# A minibinder for the loops and strands of a DUF3168 protein

A phenylalanine sits in a loop of our target, offering its ring to a binder, with an arginine and an aspartate close by. The target is a DUF3168 domain-containing protein from Weeksellaceae, and its site combines aromatic loop residues with largely polar strands.

Here is the target: MRNSVIEAKQWIYNELKNGGVGSIITGDLYKDFRPAGSTKEDVVVNAITINSTFFQTGAFNVNCYVPYLKVKINAIDQNVPNEIRLKAVSDKVKPILERKFTDKYNVDIEFEQTIMDGNDCYINFRLKLNAFNNN

And here is our starting minibinder, 93 residues long: MKHKSKKFKKDVKKYMKMAYKIIKKAKQGDLKEVKKLVKKLKKKIDKNPEASDVTKHMIKLVYLIVEFSKSKNLKKDIIFFIEHLLFLLKKEL

The predicted pose of the binder on its target:
């Protein structure tokens, strides 16, 4: 029986929740969307693809949002990454997702990158998930 | 609560040693030896009635990857799935 992308997204969400991500961020853990205009540290799981070969393989994102620091330069506010908090959130998230093995799936981080997208700054973890039809 | 025999636990430790050897050969790029060792390990695990279905399924996946995968990351995939097999074998002890 094949697993849905919705089911696999829930597995990643559960790994983060059970790993205690909520205890160190100011916001919350979400699937797909965080509240519009959030000024909090939020972690968001979303799916990109799922395909099948000998087993199901999917690509997922875990995006760790951290508000910019505002720095005044010549009376103009500048947005700069908050590297201390980005590192703190990343250090909590990475071990949960890196080389995760279970009876039903495995997960690893393919790459990570810091993205500055308008008013949003976040670390993107790109995940590869492999799911097995057992149990 | 599942009782596994002393012989089975000894066998699992042998399977783990073979799995570490496969990782070593894969890191060296010796895919011919990797293929040979994976086939041998799969045969041993498949014949063992005490090995869990999950473990037998994982070695089958490793075998399929080694024999048929067209991945540009084949070496990395082999190592990652053998490491997953090691995780499952450790649970059998």
């Amino acid at each position: 029986m094949r697993n849905s992308v919705i089911e696999a997204k829930q597995w990643i969400y559960n790994e983060l929740k059970n790993g205690g991500v909520g205890s160190i961020i100011t916001g919350d853990l979400y699937k797909d969307f965080r509240p519009a205009g959030s000024t909090k540290e939020d972690v968001v799981v979303n799916a990109i693809t799922i395909n099948s070969t000998f087993f199901q393989t999917g690509a997922f994102n875990v995006n760790c949002y951290v508000p910019y620091l505002k720095v005044k330069i010549n009376a103009i506010d500048q947005n700069v990454p908050n590297e201390i908090r980005l590192k703190a959130v990343s250090d909590k998230v990475k071990p949960i997702l890196e080389r995760k093995f279970t009876d039903k799936y495995n997960v690893d981080i393919e790459f990570e990158q810091t993205i500055m997208d308008g008013n949003d700054c976040y670390i993107n973890f790109r995940l590869k998930l492999n799911a097995f039809n057992n149990n | 609560m599942k009782h596994k025999s002393k012989k089975f636990k000894k066998d699992v430790k042998k399977y783990m040693k073979m799995a570490y050897k496969i990782i070593k050969k894969a890191k060296q790029g010796d895919l011919k030896e990797v293929k040979k060792l994976v086939k041998k390990l799969k045969k041993k695990i498949d014949k063992n009635p005490e090995a869990s279905d999950v473990t037998k399924h994982m070695i089958k996946l490793v075998y399929l990857i080694v024999e048929f995968s067209k991945s540009k990351n084949l070496k990395k995939d082999i190592i990652f799935f053998i490491e997953h097999l090691l995780f499952l074998l450790k649970k059998e002890l």

Every structure and binding outcome we discuss is a computed prediction, with no experimental measurement behind it.

Two binder helices meet the site. Helix 3 lies against the target's Phe54, Phe55 and Phe132, while helix 4 covers its Phe101 and Asn106 and forms salt bridges with its Arg99, Asp103 and Lys128. Replacements are always in the binder, and each mutant is built from and compared with the best design so far, the incumbent.

## Around the target's Phe101 loop

We begin with glutamine in place of His57 and isoleucine in place of Phe87. Predicted affinity is lower. Histidine rests against the target's Asn133 and Asn134, which glutamine only grazes. Isoleucine keeps target Phe101 but loses Thr102, and the binder's Glu83 also slips off Phe101, so thinner packing may be the cost.

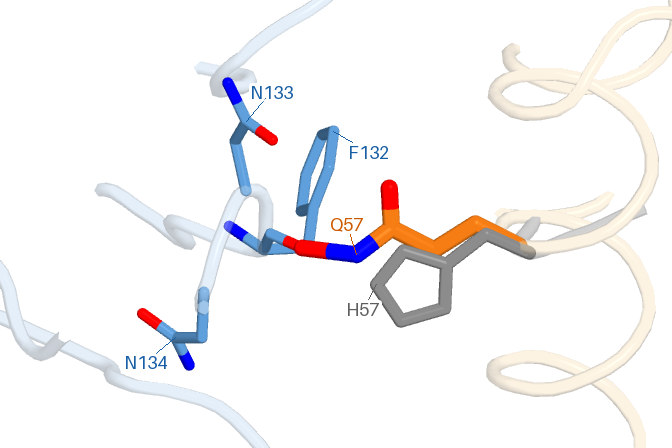
Glutamine in place of His57 near target Phe132, Asn133 and Asn134, with the old side chain gray, the new one orange and the target's residues blue. Dashes in these pictures mark polar contacts in a single prediction; the text follows the consensus of the predictions, so the two can differ.

Next come glycine in place of His57, aspartate in place of Glu83 and tryptophan in place of Phe87. This mutant is predicted to boost binding and becomes the incumbent. Glycine makes no lasting contact, while aspartate preserves the salt bridge to target Arg99. Tryptophan touches target Phe101 and Thr102 as phenylalanine does; its broader ring may cover them better, but we cannot credit any one replacement.

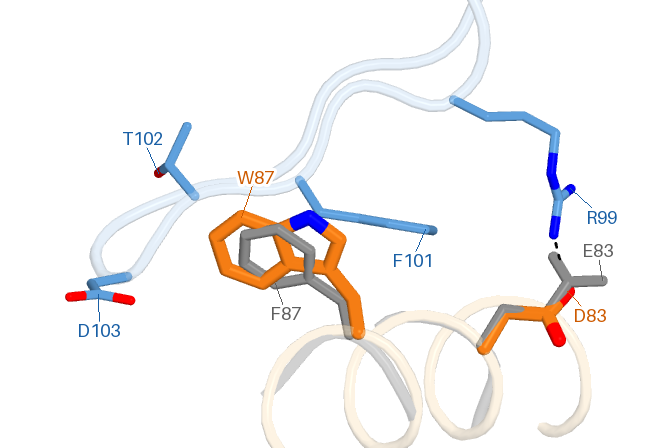
Tryptophan in place of Phe87 and aspartate in place of Glu83, with target Arg99, Phe101, Thr102 and Asp103.

With tyrosine in place of Phe80 and tryptophan in place of His84, predicted affinity is much lower. Histidine hydrogen-bonds to both the target's Thr102 backbone and its Asn106. Tryptophan keeps only the backbone bond, while tyrosine picks up Asn106. The binder's Asp77 also loses its salt bridge to target Lys128, so perhaps the added bulk shifts the helix.

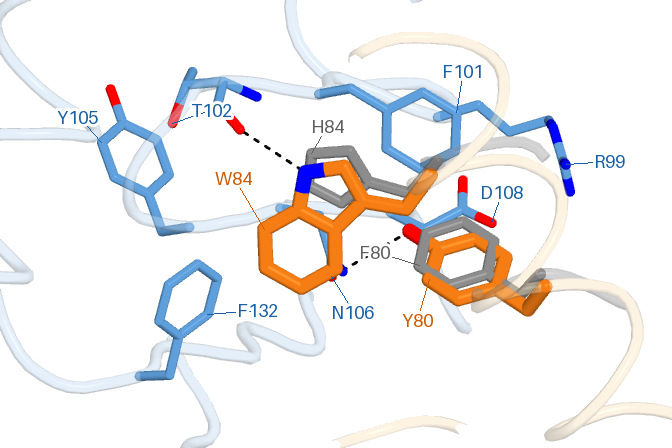
Tryptophan in place of His84 and tyrosine in place of Phe80, with target Arg99, Phe101, Thr102 and Asn106.

## Where the two helices meet Phe55, Asn106 and Phe132 of the target

Tyrosine in place of Phe81, together with asparagine in place of His84, is predicted to diminish binding sharply. No reliable bound arrangement emerges, so we know only what is removed: one ring against target Phe55, Asn130 and Phe132, and another that both packs and hydrogen-bonds.

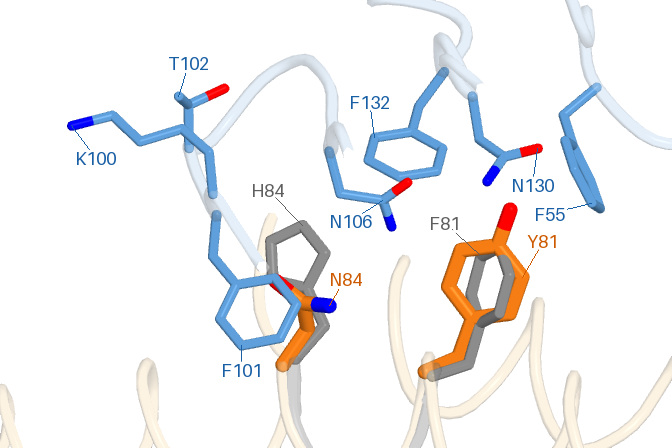
Asparagine in place of His84 and tyrosine in place of Phe81, laid onto the earlier pose beside target Phe55, Phe101, Asn106 and Phe132.

Now take leucine in place of Met58, tyrosine in place of Phe68 and asparagine in place of Phe81. Predicted affinity is far lower. Asparagine gains a hydrogen bond to target Asn106, and tyrosine stays on Phe54. But leucine loses methionine's contact with target Phe132, and the binder's Val54 and Ile65 lose their packing too, which may outweigh the new bond.

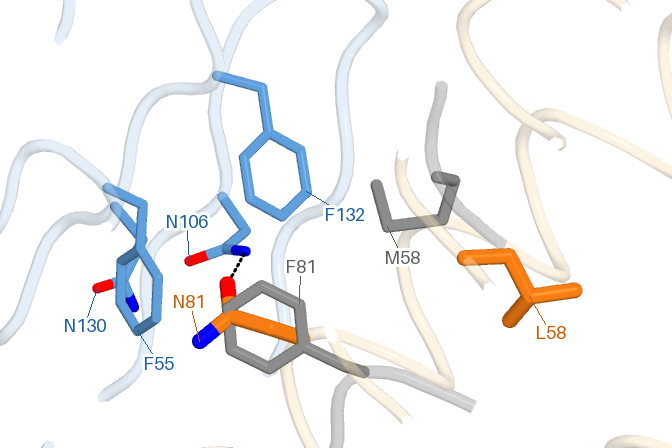
Asparagine in place of Phe81 and leucine in place of Met58, with target Phe55, Asn106, Asn130 and Phe132.

Methionine in place of Phe80 and leucine in place of Asp83 give lower predicted affinity. Both still touch target Arg99 and Phe101, but the contact with Asp108 and the salt bridge to Arg99 disappear. Hydrophobic contact alone seems a poor substitute beside that arginine.

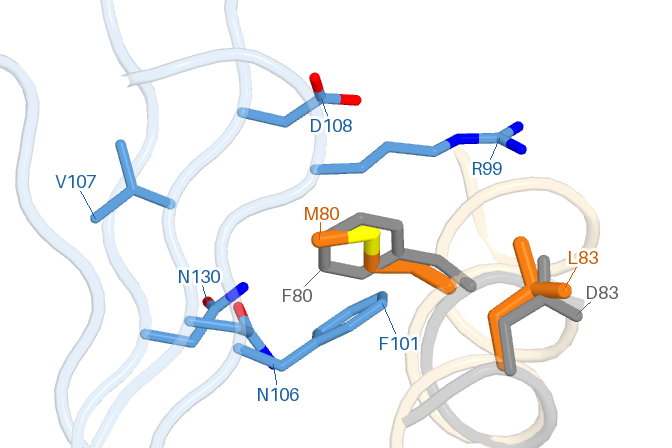
Methionine in place of Phe80 and leucine in place of Asp83, with target Arg99, Phe101, Asn106 and Asp108.

What about asparagine in place of Phe81, methionine in place of His84 and glycine in place of Trp87? Predicted affinity is much lower, and the binder cannot be placed with confidence. Removing these rings plausibly strips away much of the cover for target Phe101 and Phe132.

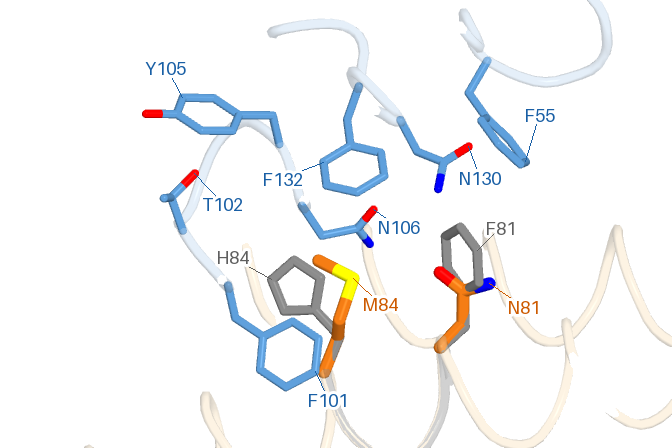
Methionine in place of His84 and asparagine in place of Phe81, laid onto the earlier pose beside target Phe55, Phe101, Asn106 and Phe132.

Valine in place of Ile65, with aspartate in place of Phe80, is predicted to diminish binding greatly. There is no trustworthy structure to inspect. Still, aspartate would bring negative charge near target Asp108, and valine has less reach toward target Phe55.

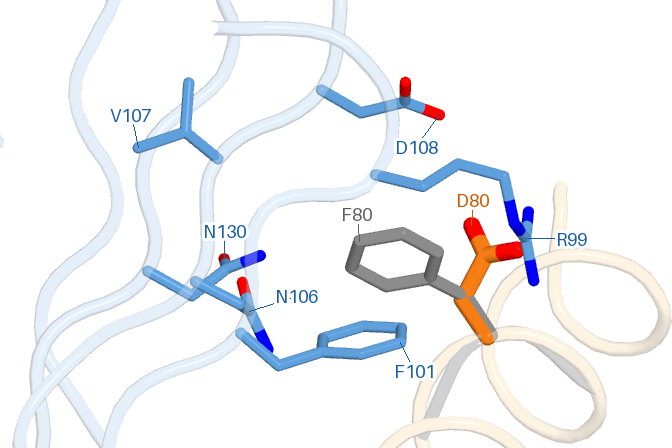
Aspartate in place of Phe80, laid onto the earlier pose beside target Arg99, Phe101, Asn106 and Asp108.

The next mutant carries leucine in place of Met58, glutamine in place of Ile65 and tyrosine in place of Phe68. Its predicted affinity is lower. The positions keep their target partners, Phe132, Phe55 and Phe54 respectively, so the contacts do not explain the drop.

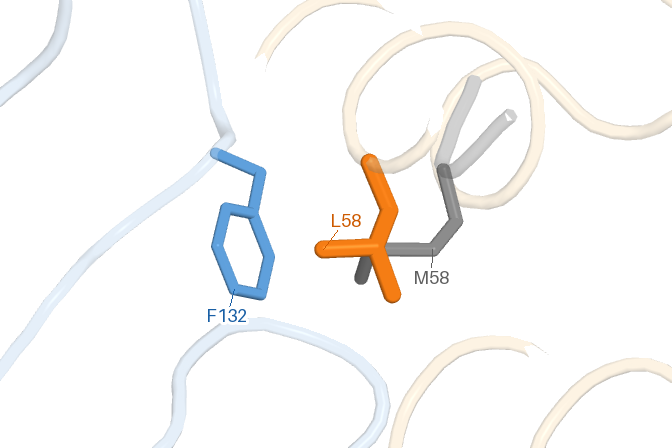
Leucine in place of Met58, with target Phe132.

## The charged rim

With methionine in place of Val54, asparagine in place of Asp83 and phenylalanine in place of Leu88, predicted affinity is far lower. The complex is too uncertain to read. Possible causes are crowding near target Asp103 and the loss of a charge opposite its Arg99.

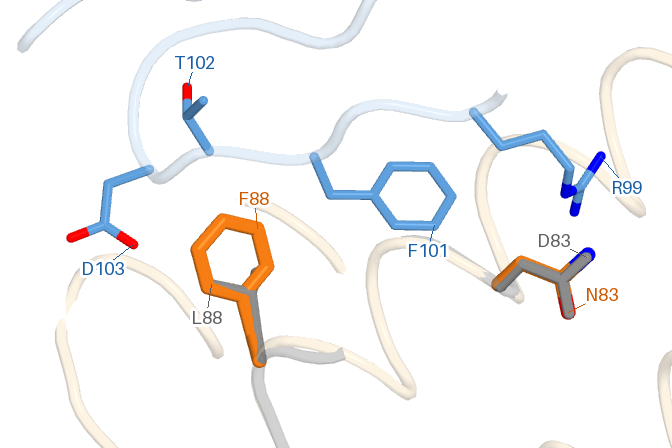
Asparagine in place of Asp83 and phenylalanine in place of Leu88, laid onto the earlier pose beside target Arg99, Phe101, Thr102 and Asp103.

Lysine in place of Asp77, isoleucine in place of Phe81 and tryptophan in place of Asp83 are predicted to diminish binding severely. No dependable pose results. The acidic partners of target Lys128 and Arg99 are both gone, and the new lysine may repel Lys128.

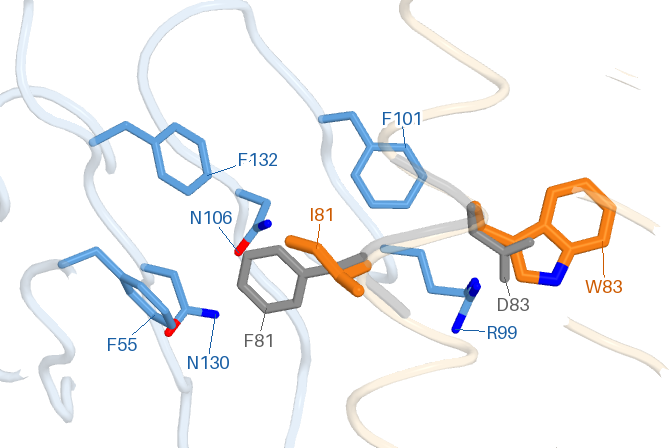
Tryptophan in place of Asp83 and isoleucine in place of Phe81, laid onto the earlier pose beside target Phe55, Arg99, Phe101 and Phe132.

Now we put serine in place of both Asp46 and Val54. Predicted affinity is higher, and this becomes the incumbent. Position 46, on helix 2, has no stable target contact before or after. Ser54 keeps valine's packing against target Asp103 and adds a hydrogen bond to its backbone, a plausible contribution that is not tested alone. Elsewhere, binder Leu88 gains target Phe132, while binder Phe81 leaves target Phe55 and the bridge to target Lys128 lapses.

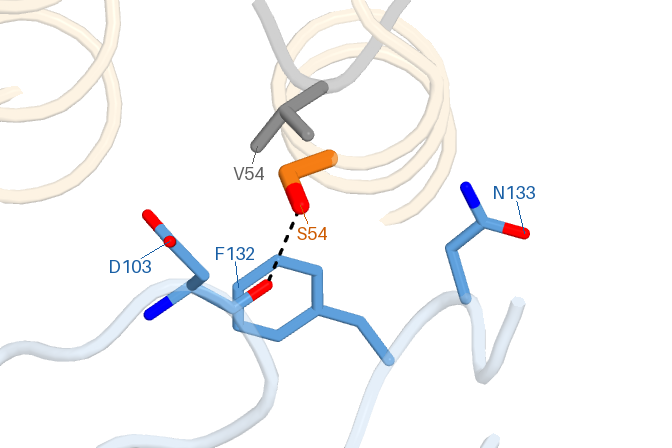
Serine in place of Val54, with target Asp103, Phe132 and Asn133.

## The aromatic surfaces and neighboring strands

For serine in place of Asp53 and glutamine in place of Trp87, predicted affinity is much lower. We get no convincing complex. Since Asp53 makes no persistent target contact, suspicion falls on losing tryptophan's ring from target Phe101 and Thr102.

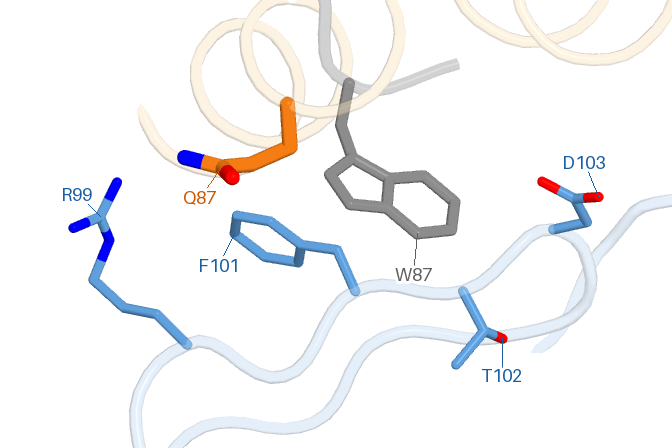
Glutamine in place of Trp87, with target Arg99, Phe101, Thr102 and Asp103.

Asparagine in place of His84, paired with arginine in place of Leu88, is predicted to diminish binding steeply. Again the placement is uncertain. Asparagine lacks histidine's ring, and arginine brings a charge where leucine meets target Phe132; either could matter.

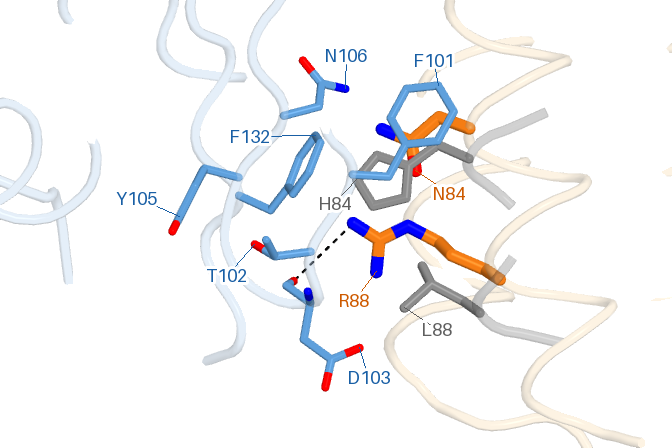
Asparagine in place of His84 and arginine in place of Leu88, with target Phe101, Asp103, Asn106 and Phe132.

Lysine in place of Asp53 and phenylalanine in place of Leu61 leave predicted affinity essentially unchanged, so the incumbent stays. Lysine brushes target Asn135. Phenylalanine keeps leucine's contacts with target Phe55 and Phe132 and adds Asn130, and binder Leu64 reaches Phe55 too. The extra contact brings no evident benefit.

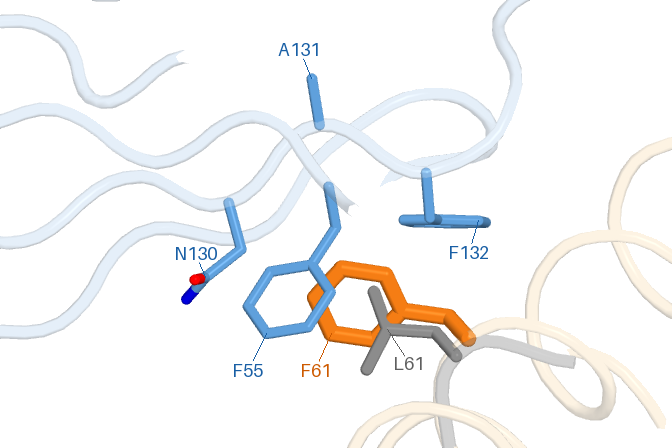
Phenylalanine in place of Leu61, with target Phe55, Asn130, Ala131 and Phe132.

Consider tryptophan in place of Ile65 and lysine in place of Phe80. Predicted affinity is far lower, with no credible bound structure. Tryptophan may crowd target Phe55, while lysine would exchange a flat ring for a positive charge near target Arg99.

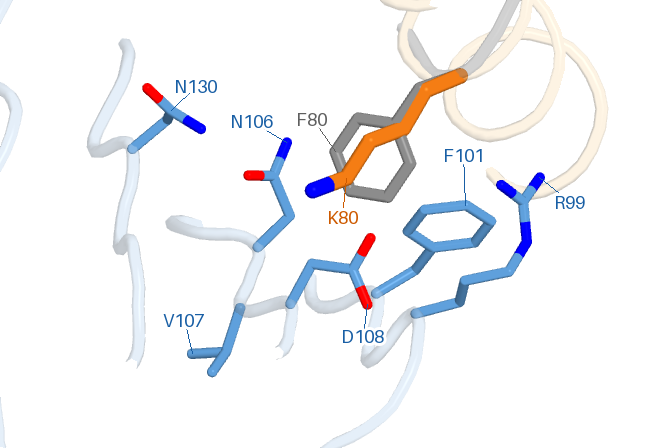
Lysine in place of Phe80, laid onto the earlier pose beside target Arg99, Phe101, Asn106 and Asp108.

Tyrosine in place of Phe68 and asparagine in place of Phe81 are predicted to boost binding, and both join the incumbent. Tyrosine stays on target Phe54, while position 81 trades packing against target Asn130 for a hydrogen bond to Asn106. Binder Leu64 gains target Phe55, and Asp77 regains its bridge to target Lys128. The same pair fares badly alongside leucine in place of Met58, which points to the leucine, although that earlier mutant also lacks the two new serines.

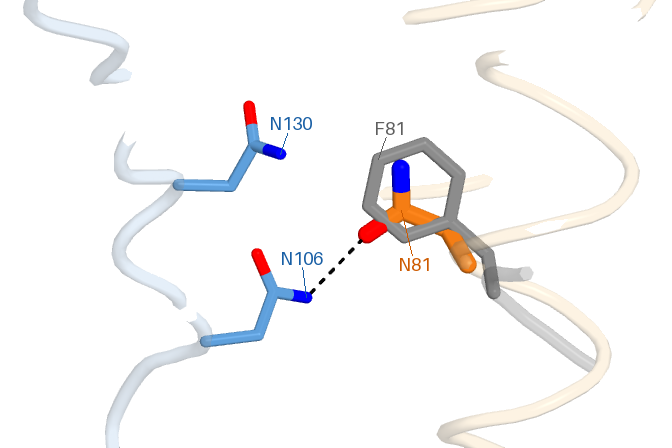
Asparagine in place of Phe81, with target Asn106 and Asn130.

With histidine in place of Leu64, lysine in place of Ile65 and phenylalanine in place of His84, predicted affinity is much lower. Positions 64 and 65 both leave target Phe55, and lysine, despite a hydrogen bond to target Asn130, lands near the like charge of Lys128. Phenylalanine still packs but cannot make histidine's hydrogen bonds. Helix 3 loses other contacts as well, so several causes are likely.

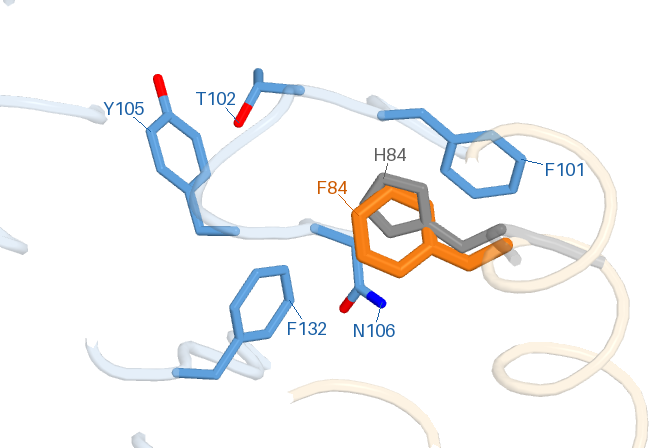
Phenylalanine in place of His84, with target Phe101, Thr102, Tyr105, Asn106 and Phe132.

## The whole interface

Our best design carries Ser46, Ser54, Gly57, Tyr68, Asn81, Asp83 and Trp87. Its predicted affinity is much higher than the starting design's, and its interface is modelled with confidence.

Its sequence is: MKHKSKKFKKDVKKYMKMAYKIIKKAKQGDLKEVKKLVKKLKKKISKNPEASDSTKGMIKLVYLIVEYSKSKNLKKDIIFNIDHLLWLLKKEL

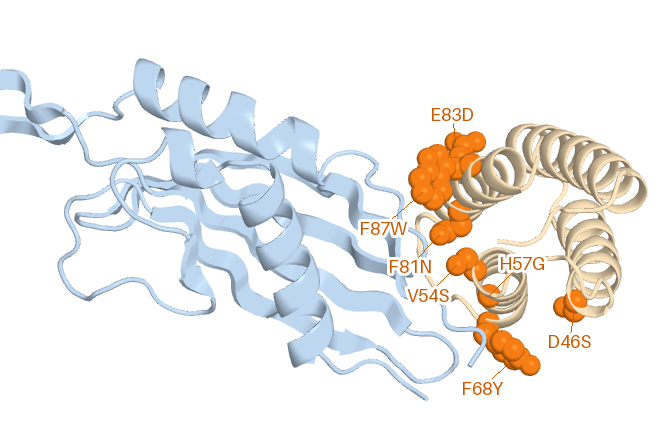
The whole final complex, with the target pale blue, the binder pale orange and side chains that differ from the start as orange spheres.

So what does this target want? On helix 4, the predictions favor rings around target Phe101: the binder's Phe80, His84 and Trp87. Histidine seems especially well suited, packing while it hydrogen-bonds to the target's Thr102 backbone and Asn106. Every mutant that replaces Phe80 or His84 loses ground, though always with other replacements present.

On helix 3, they favor Met58, Leu61, Leu64, Ile65 and an aromatic residue at 68, forming a hydrophobic face for target Phe132, Phe55 and Phe54. Small polar side chains appear welcome where they find a partner, as Ser54 does in the target's Asp103 backbone and Asn81 in its Asn106. At the rim, the favored design sets Asp77, Asp83 and Lys91 against target Lys128, Arg99 and Asp103, respectively.

The predictions argue against combinations that put a charge at binder position 80, remove the acid at 83 or the ring at 87, shorten Met58, or make position 65 polar.